The target is a YlxR family protein from Kocuria.

Target sequence: MRGNYPNQGCVHFVEHVVRRTCIGCRTVDEPDHLLRLTLSAVETEPVVVVDEDRVLGGRGAWVHPDERCVQTAVKRGAFNRAFRRRVDATAAVHQIERVTRTAGTAQE

Starting nanobody, with each chain numbered sequentially: QVQLVESGGGLVQAGGSLRLSCAASGSSFIIRKMGWYRQAPGKERELVAAILGYGRTKYADSVKGRFTISRDNAKNTVYLQMNSLKPEDTAVYYCNFKGRRYSGPPGDIESYWGKGTPVTVSS

All structures and binding changes here come from computational prediction, not laboratory measurement.

Problem. The first round makes the mutation G104Y in the nanobody's CDR3, where the glycine backbone hydrogen-bonds to target R68. How does it compare with the starting template?

Solution. G104Y is predicted to impair binding and is dropped. No reliable pose emerges, so one can only infer that the loop needs glycine's small size or flexibility.

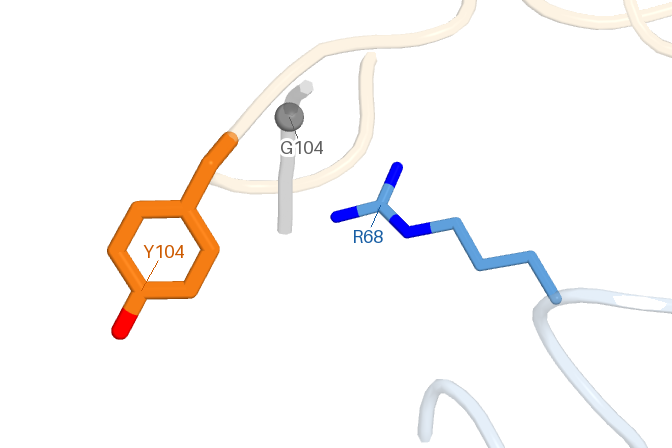
G104Y near target R68, with the old residue gray, the new one orange and the target blue. The close-ups each come from a single predicted structure, whose polar contacts are dashed; a bond that most other predictions lack is treated as absent in the text.

Problem. In CDR1, R32 forms salt bridges with target D29 and D66 and contacts H33 and H64, while CDR3's P105 grazes target R68. What does R32Y+P105G do?

Solution. The pair is predicted to improve binding greatly and becomes the template. Y32 lies against target H33, H64, P65 and D66, hydrogen-bonding to D66, while G105 makes no lasting contact. Binder G26 and F29 gain contacts with target T105 and A103, respectively. A ring may fit this histidine and proline surface better than arginine, but neither mutation is tested alone.

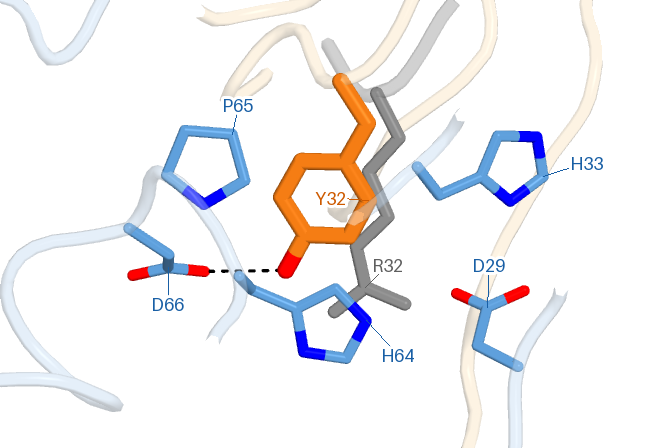
R32Y among target D29, H33, H64, P65 and D66.

Problem. CDR3's R100 forms a salt bridge with target D66 near the like-charged R68. Binder Y102 touches target T102 and bonds through its backbone to R68. What follows from R100D+Y102Q?

Solution. Predicted binding is severely impaired, and the template stays. The variant cannot be placed reliably. Aspartate may repel target D66, though losing the tyrosine could also matter.

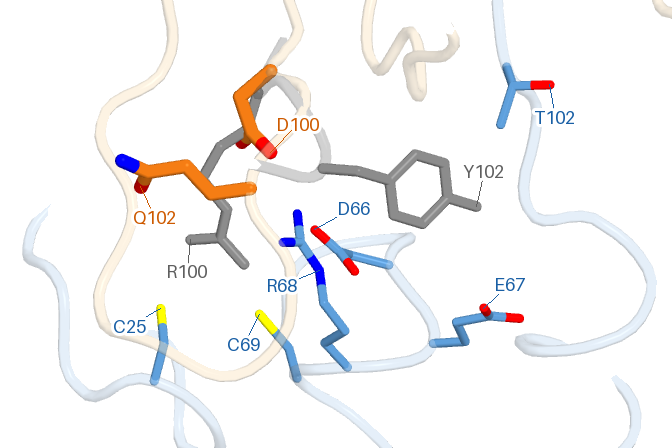
R100D+Y102Q laid onto the template's pose, near target D66, R68 and T102.

Problem. The backbone of G26, in CDR1, hydrogen-bonds to target T105. Does G26A matter?

Solution. Predicted binding hardly moves, so G26 stays. A26 has no persistent contact, and binder F29 and F97 lose their packing on target A103, while binder P106 gains target C25. The bond to T105 appears dispensable.

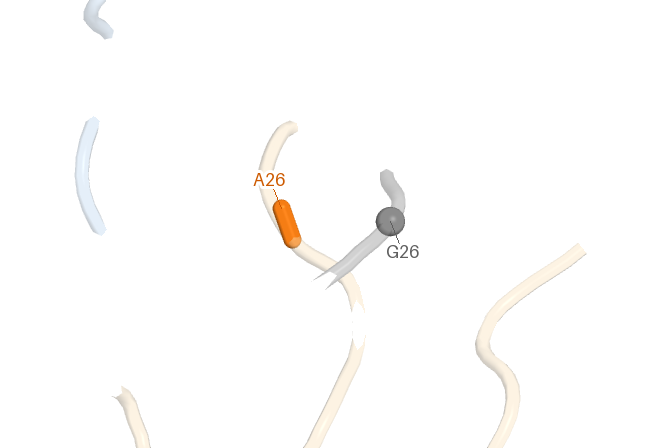
G26A, with no target residue close enough to draw.

Problem. CDR1's F29 rests on target A103, and their backbones share a hydrogen bond. How does F29Y fare?

Solution. It leaves modelled binding about the same and is not adopted. Y29 keeps both contacts, suggesting that the added hydroxyl contributes little.

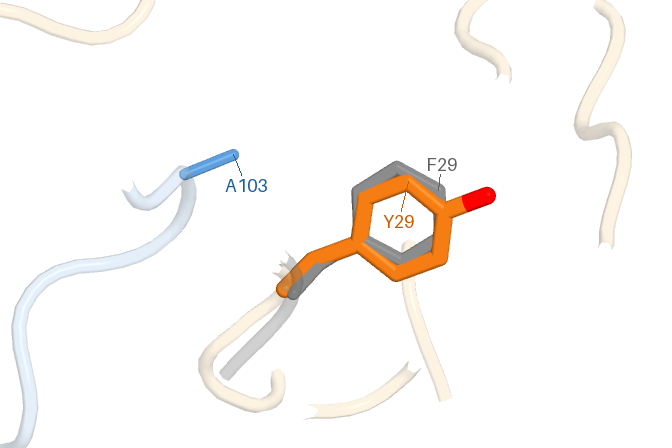
F29Y beside target A103.

Problem. Binder G26 still bonds to target T105 in the template. What about the branched side chain of G26T?

Solution. Computed binding is essentially unchanged, and the template stands. T26 makes no steady contact, and binder F29 and I31 lose their backbone bonds to target A103 and R101. Exact pairing with this target loop seems optional.

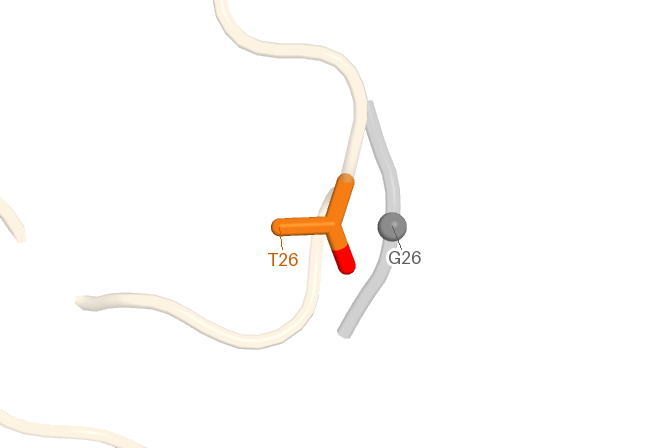
G26T, with no target residue near enough to show.

Problem. In CDR2, Y54 touches target L35, V50, E52, Q95 and V99, hydrogen-bonding to Q95. What does Y54W bring?

Solution. This mutation is predicted to improve binding and joins the template. W54 sits against target L34, L35, E52 and P65 and hydrogen-bonds to the E52 backbone. The broader indole probably covers this largely nonpolar patch well while supplying an NH donor.

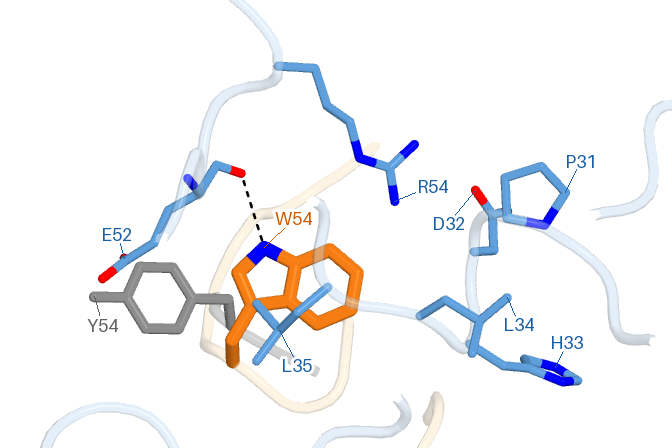
Y54W with target residues including L34, L35 and E52.

Problem. F97, at the base of CDR3, leans on target A103. What happens with F97L?

Solution. Little changes in predicted binding, and F97 is retained. Leucine only brushes A103, so that contact is probably minor.

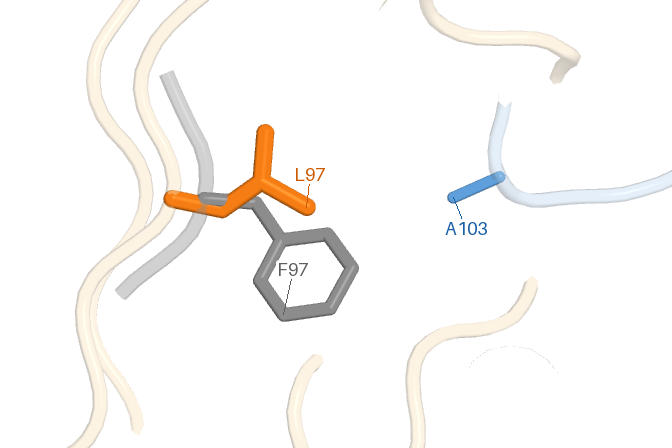
F97L beside target A103.

Problem. Binder R100 pairs with target D66, close to target R68. What is the effect of R100E alone?

Solution. The charge reversal is predicted to impair binding severely and is discarded. No dependable pose remains. As with aspartate earlier, repulsion from D66 is plausible, and this time no second mutation shares the blame.

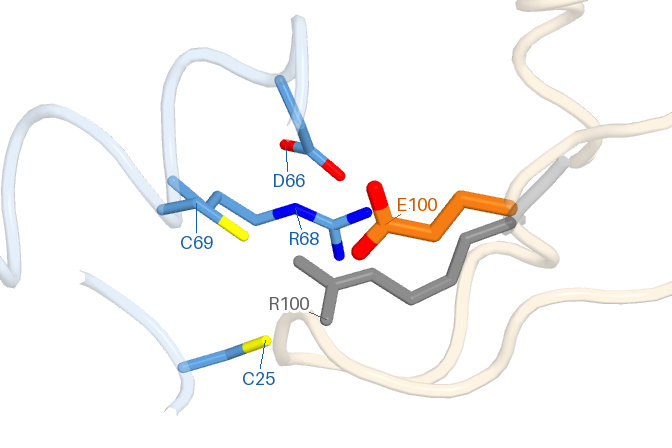
R100E laid onto the template's pose, near target C25, D66, R68 and C69.

Problem. CDR2's R56 sits near another positive residue, target R54. How does R56Y compare?

Solution. Modelled binding stays level, so R56 remains. Y56 touches target D53, and binder R100 trades its salt bridge with target D66 for a hydrogen bond to T27. The neighbouring positive charges apparently cost little.

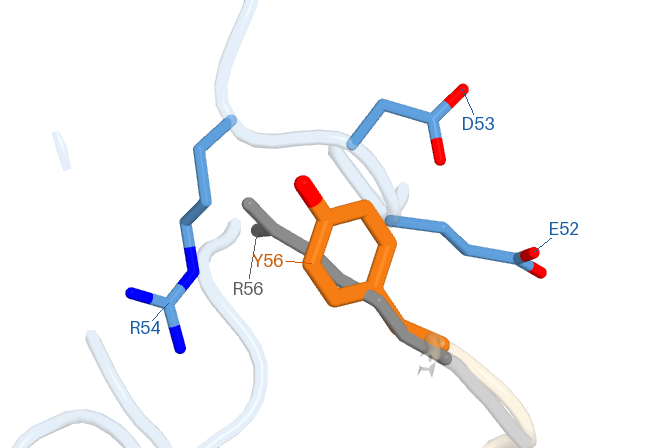
R56Y near target E52, D53 and R54.

Problem. Binder Y32 covers target H33, H64, P65 and D66, with a hydrogen bond to the last. What does Y32K do?

Solution. Lysine sharply impairs predicted binding and is rejected. There is no trustworthy pose to inspect, but the result fits the idea that this surface prefers a ring to a flexible, positive side chain.

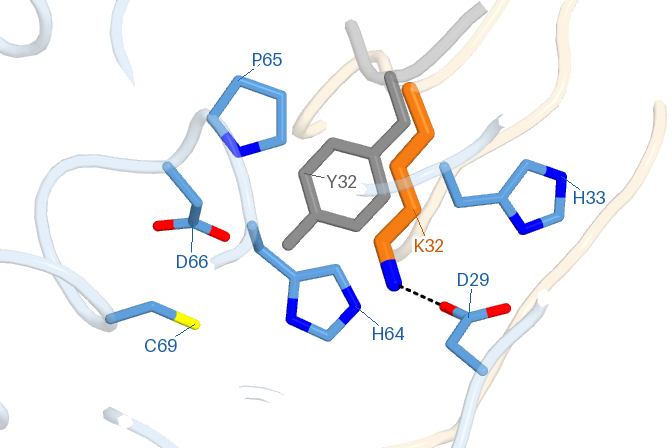
Y32K near target H33, H64, P65 and D66.

Problem. G53, in CDR2, lightly touches target P65, V99 and R101. What comes of G53L?

Solution. It is predicted to impair binding heavily, and glycine stays. L53 reaches target P65 and A103, but the nanobody shifts, and its F29 and I31 lose their backbone bonds to the target. Leucine probably needs more room than the original pose allows.

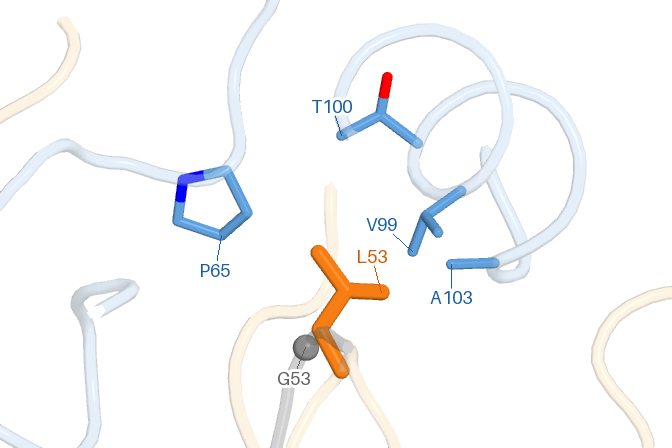
G53L among target P65, V99, T100 and A103.

Problem. Binder Y32 hydrogen-bonds to target D66 and lies against H33, H64 and P65. What if Y32F removes its hydroxyl?

Solution. Expected binding is about equal, and the template keeps tyrosine. F32 loses the D66 contact but holds the others, so the ring seems to matter more than the hydroxyl. Binder R100 again gives up its salt bridge without an overall penalty.

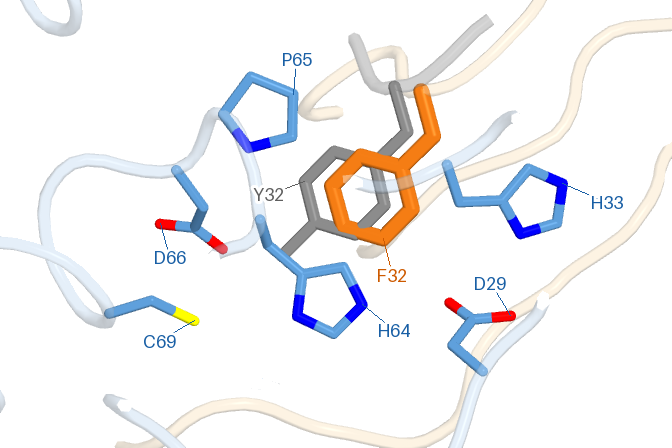
Y32F beside target H33, H64, P65 and D66.

Problem. CDR3's I109 rests against target D29. How does I109E fare?

Solution. Computed binding is badly impaired, and the mutation is set aside. The complex has no reliable arrangement, possibly because glutamate puts a negative charge beside the acidic D29.

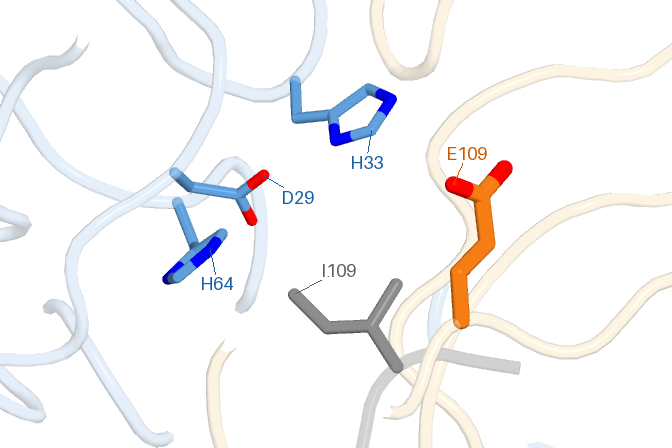
I109E near target D29, H33 and H64.

Problem. Binder R100 pairs with target D66, while binder Y102 contacts target R68 and T102. What results from R100Y+Y102F?

Solution. Together they are predicted to impair binding greatly, so neither is kept. No convincing pose forms even though no acid is added. Arginine's charge or reach may matter in itself, but Y102F could also contribute.

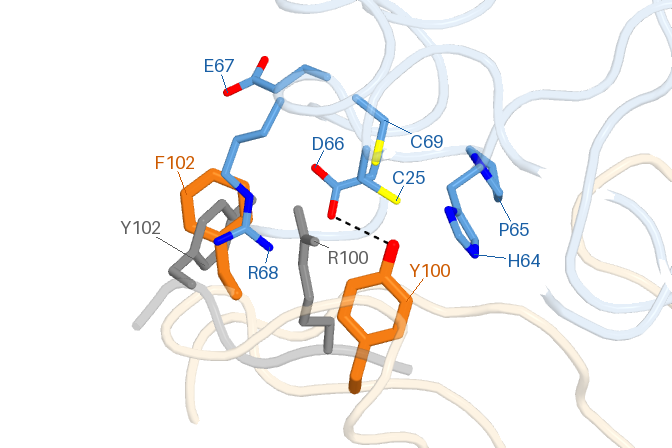
R100Y+Y102F near target residues including D66, E67 and R68.

Problem. K98, in CDR3, lies against target H33. What does K98V change?

Solution. Valine improves predicted binding and enters the template. It still touches H33, while binder R100 gains packing and a backbone hydrogen bond with target R68, and binder I109 eases off target D29. A compact, uncharged residue may let CDR3 settle more favorably.

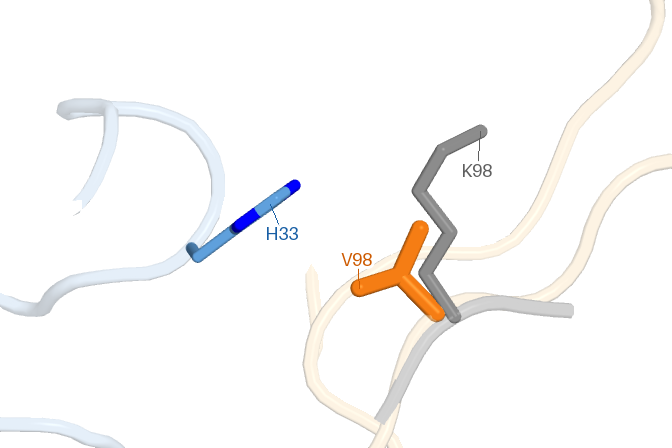
K98V beside target H33.

Problem. Binder G53 skims target P65, V99 and R101, and binder W54 contacts target L34, L35, E52, P65 and V99. How does G53L+W54F turn out?

Solution. This round is predicted to impair binding severely, leaving the template as it is. L53 meets target P65 and V99, and F54 reaches a patch including target L35, V50 and I96. The pose moves, and binder G26 and S28 lose hydrogen bonds. Leucine is the likely cause, given its earlier result, though W54F is never tested alone.

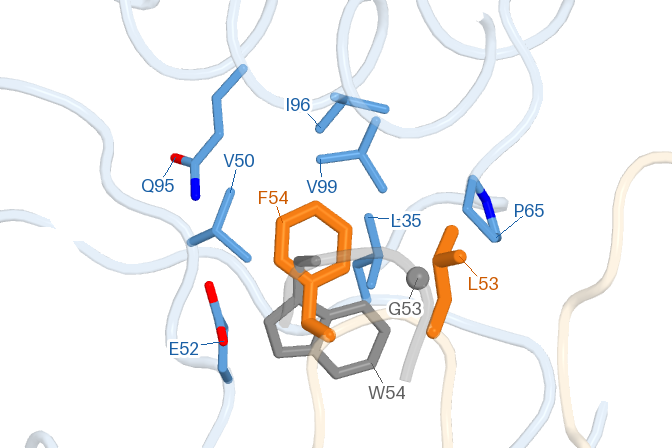
G53L+W54F among target L35, V50, E52, P65, Q95, I96 and V99.

Problem. Binder I109 now only grazes target T27, D29 and H64. What does I109V do?

Solution. No appreciable change in binding is predicted, and isoleucine stays. V109 brushes target D29 and H33, consistent with charge having been glutamate's problem.

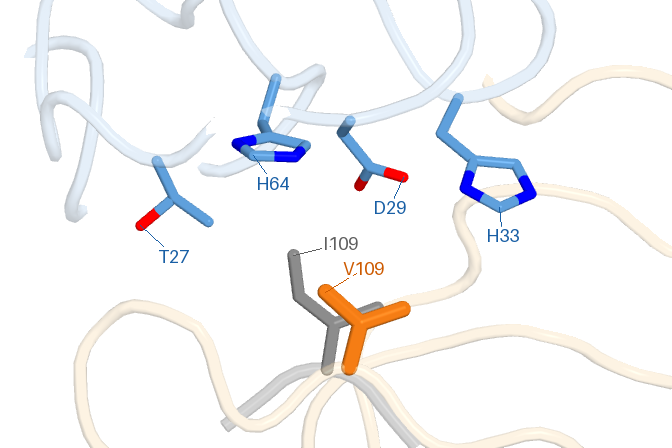
I109V near target T27, D29, H33 and H64.

Problem. CDR2's L52 presses on target D32, and the backbone of CDR3's R101 bonds to target R68. What follows from L52S+R101H?

Solution. The combination impairs modelled binding and is not carried forward. H101 keeps the backbone bond, but S52 scarcely reaches D32, and binder K33 moves its salt bridge from target D32 to E30. A looser hold on D32 may explain the loss, although the mutations are not separated.

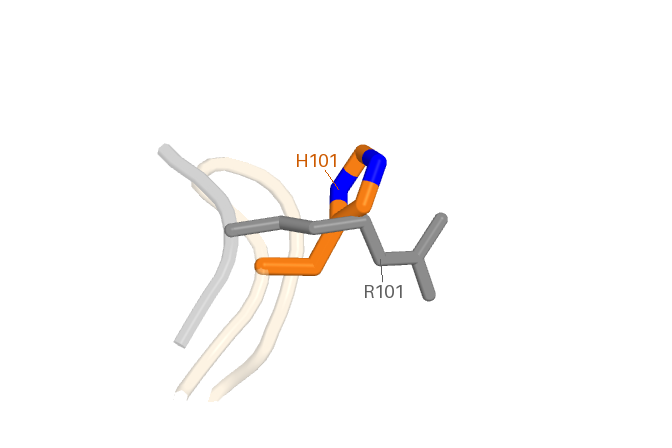
R101H, with no target residue close enough to draw.

The best design is R32Y+Y54W+K98V+P105G, which has a confidently modelled interface and is predicted to bind far better than the start.

Final sequence: QVQLVESGGGLVQAGGSLRLSCAASGSSFIIYKMGWYRQAPGKERELVAAILGWGRTKYADSVKGRFTISRDNAKNTVYLQMNSLKPEDTAVYYCNFVGRRYSGGPGDIESYWGKGTPVTVSS

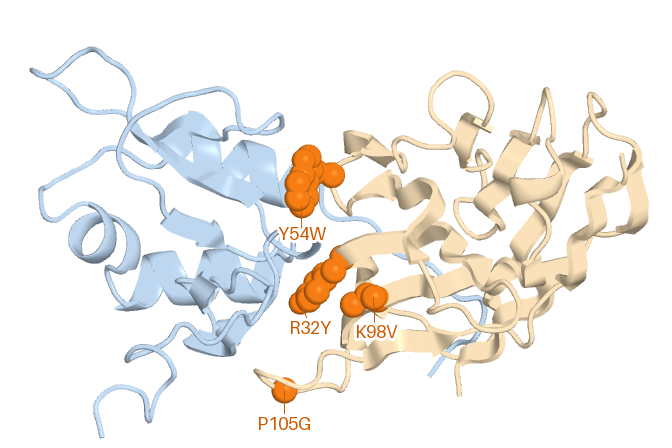
The final complex, with the target pale blue, the binder pale orange and the side chains that differ from the start as orange spheres.

The predictions favor an aromatic ring at binder position 32, against target H33, H64 and P65, and tryptophan at binder position 54, against target L34, L35 and E52. In CDR3 they prefer valine to lysine at 98, beside target H33. They also favor keeping binder R100 near target D66 and R68, although its salt bridge can be exchanged for other contacts. Binder L52, K33 and K58 surround target D32 with packing and positive charge, an arrangement that appears worth preserving.

CDR1 runs along the target loop from R101 to A106, largely through backbone bonds, and binder positions 26, 29, 56 and 97 tolerate the mutations tried. The predictions disfavor acidic side chains at binder positions 100 and 109, which face target aspartates, and bulky replacements for binder G53 and G104.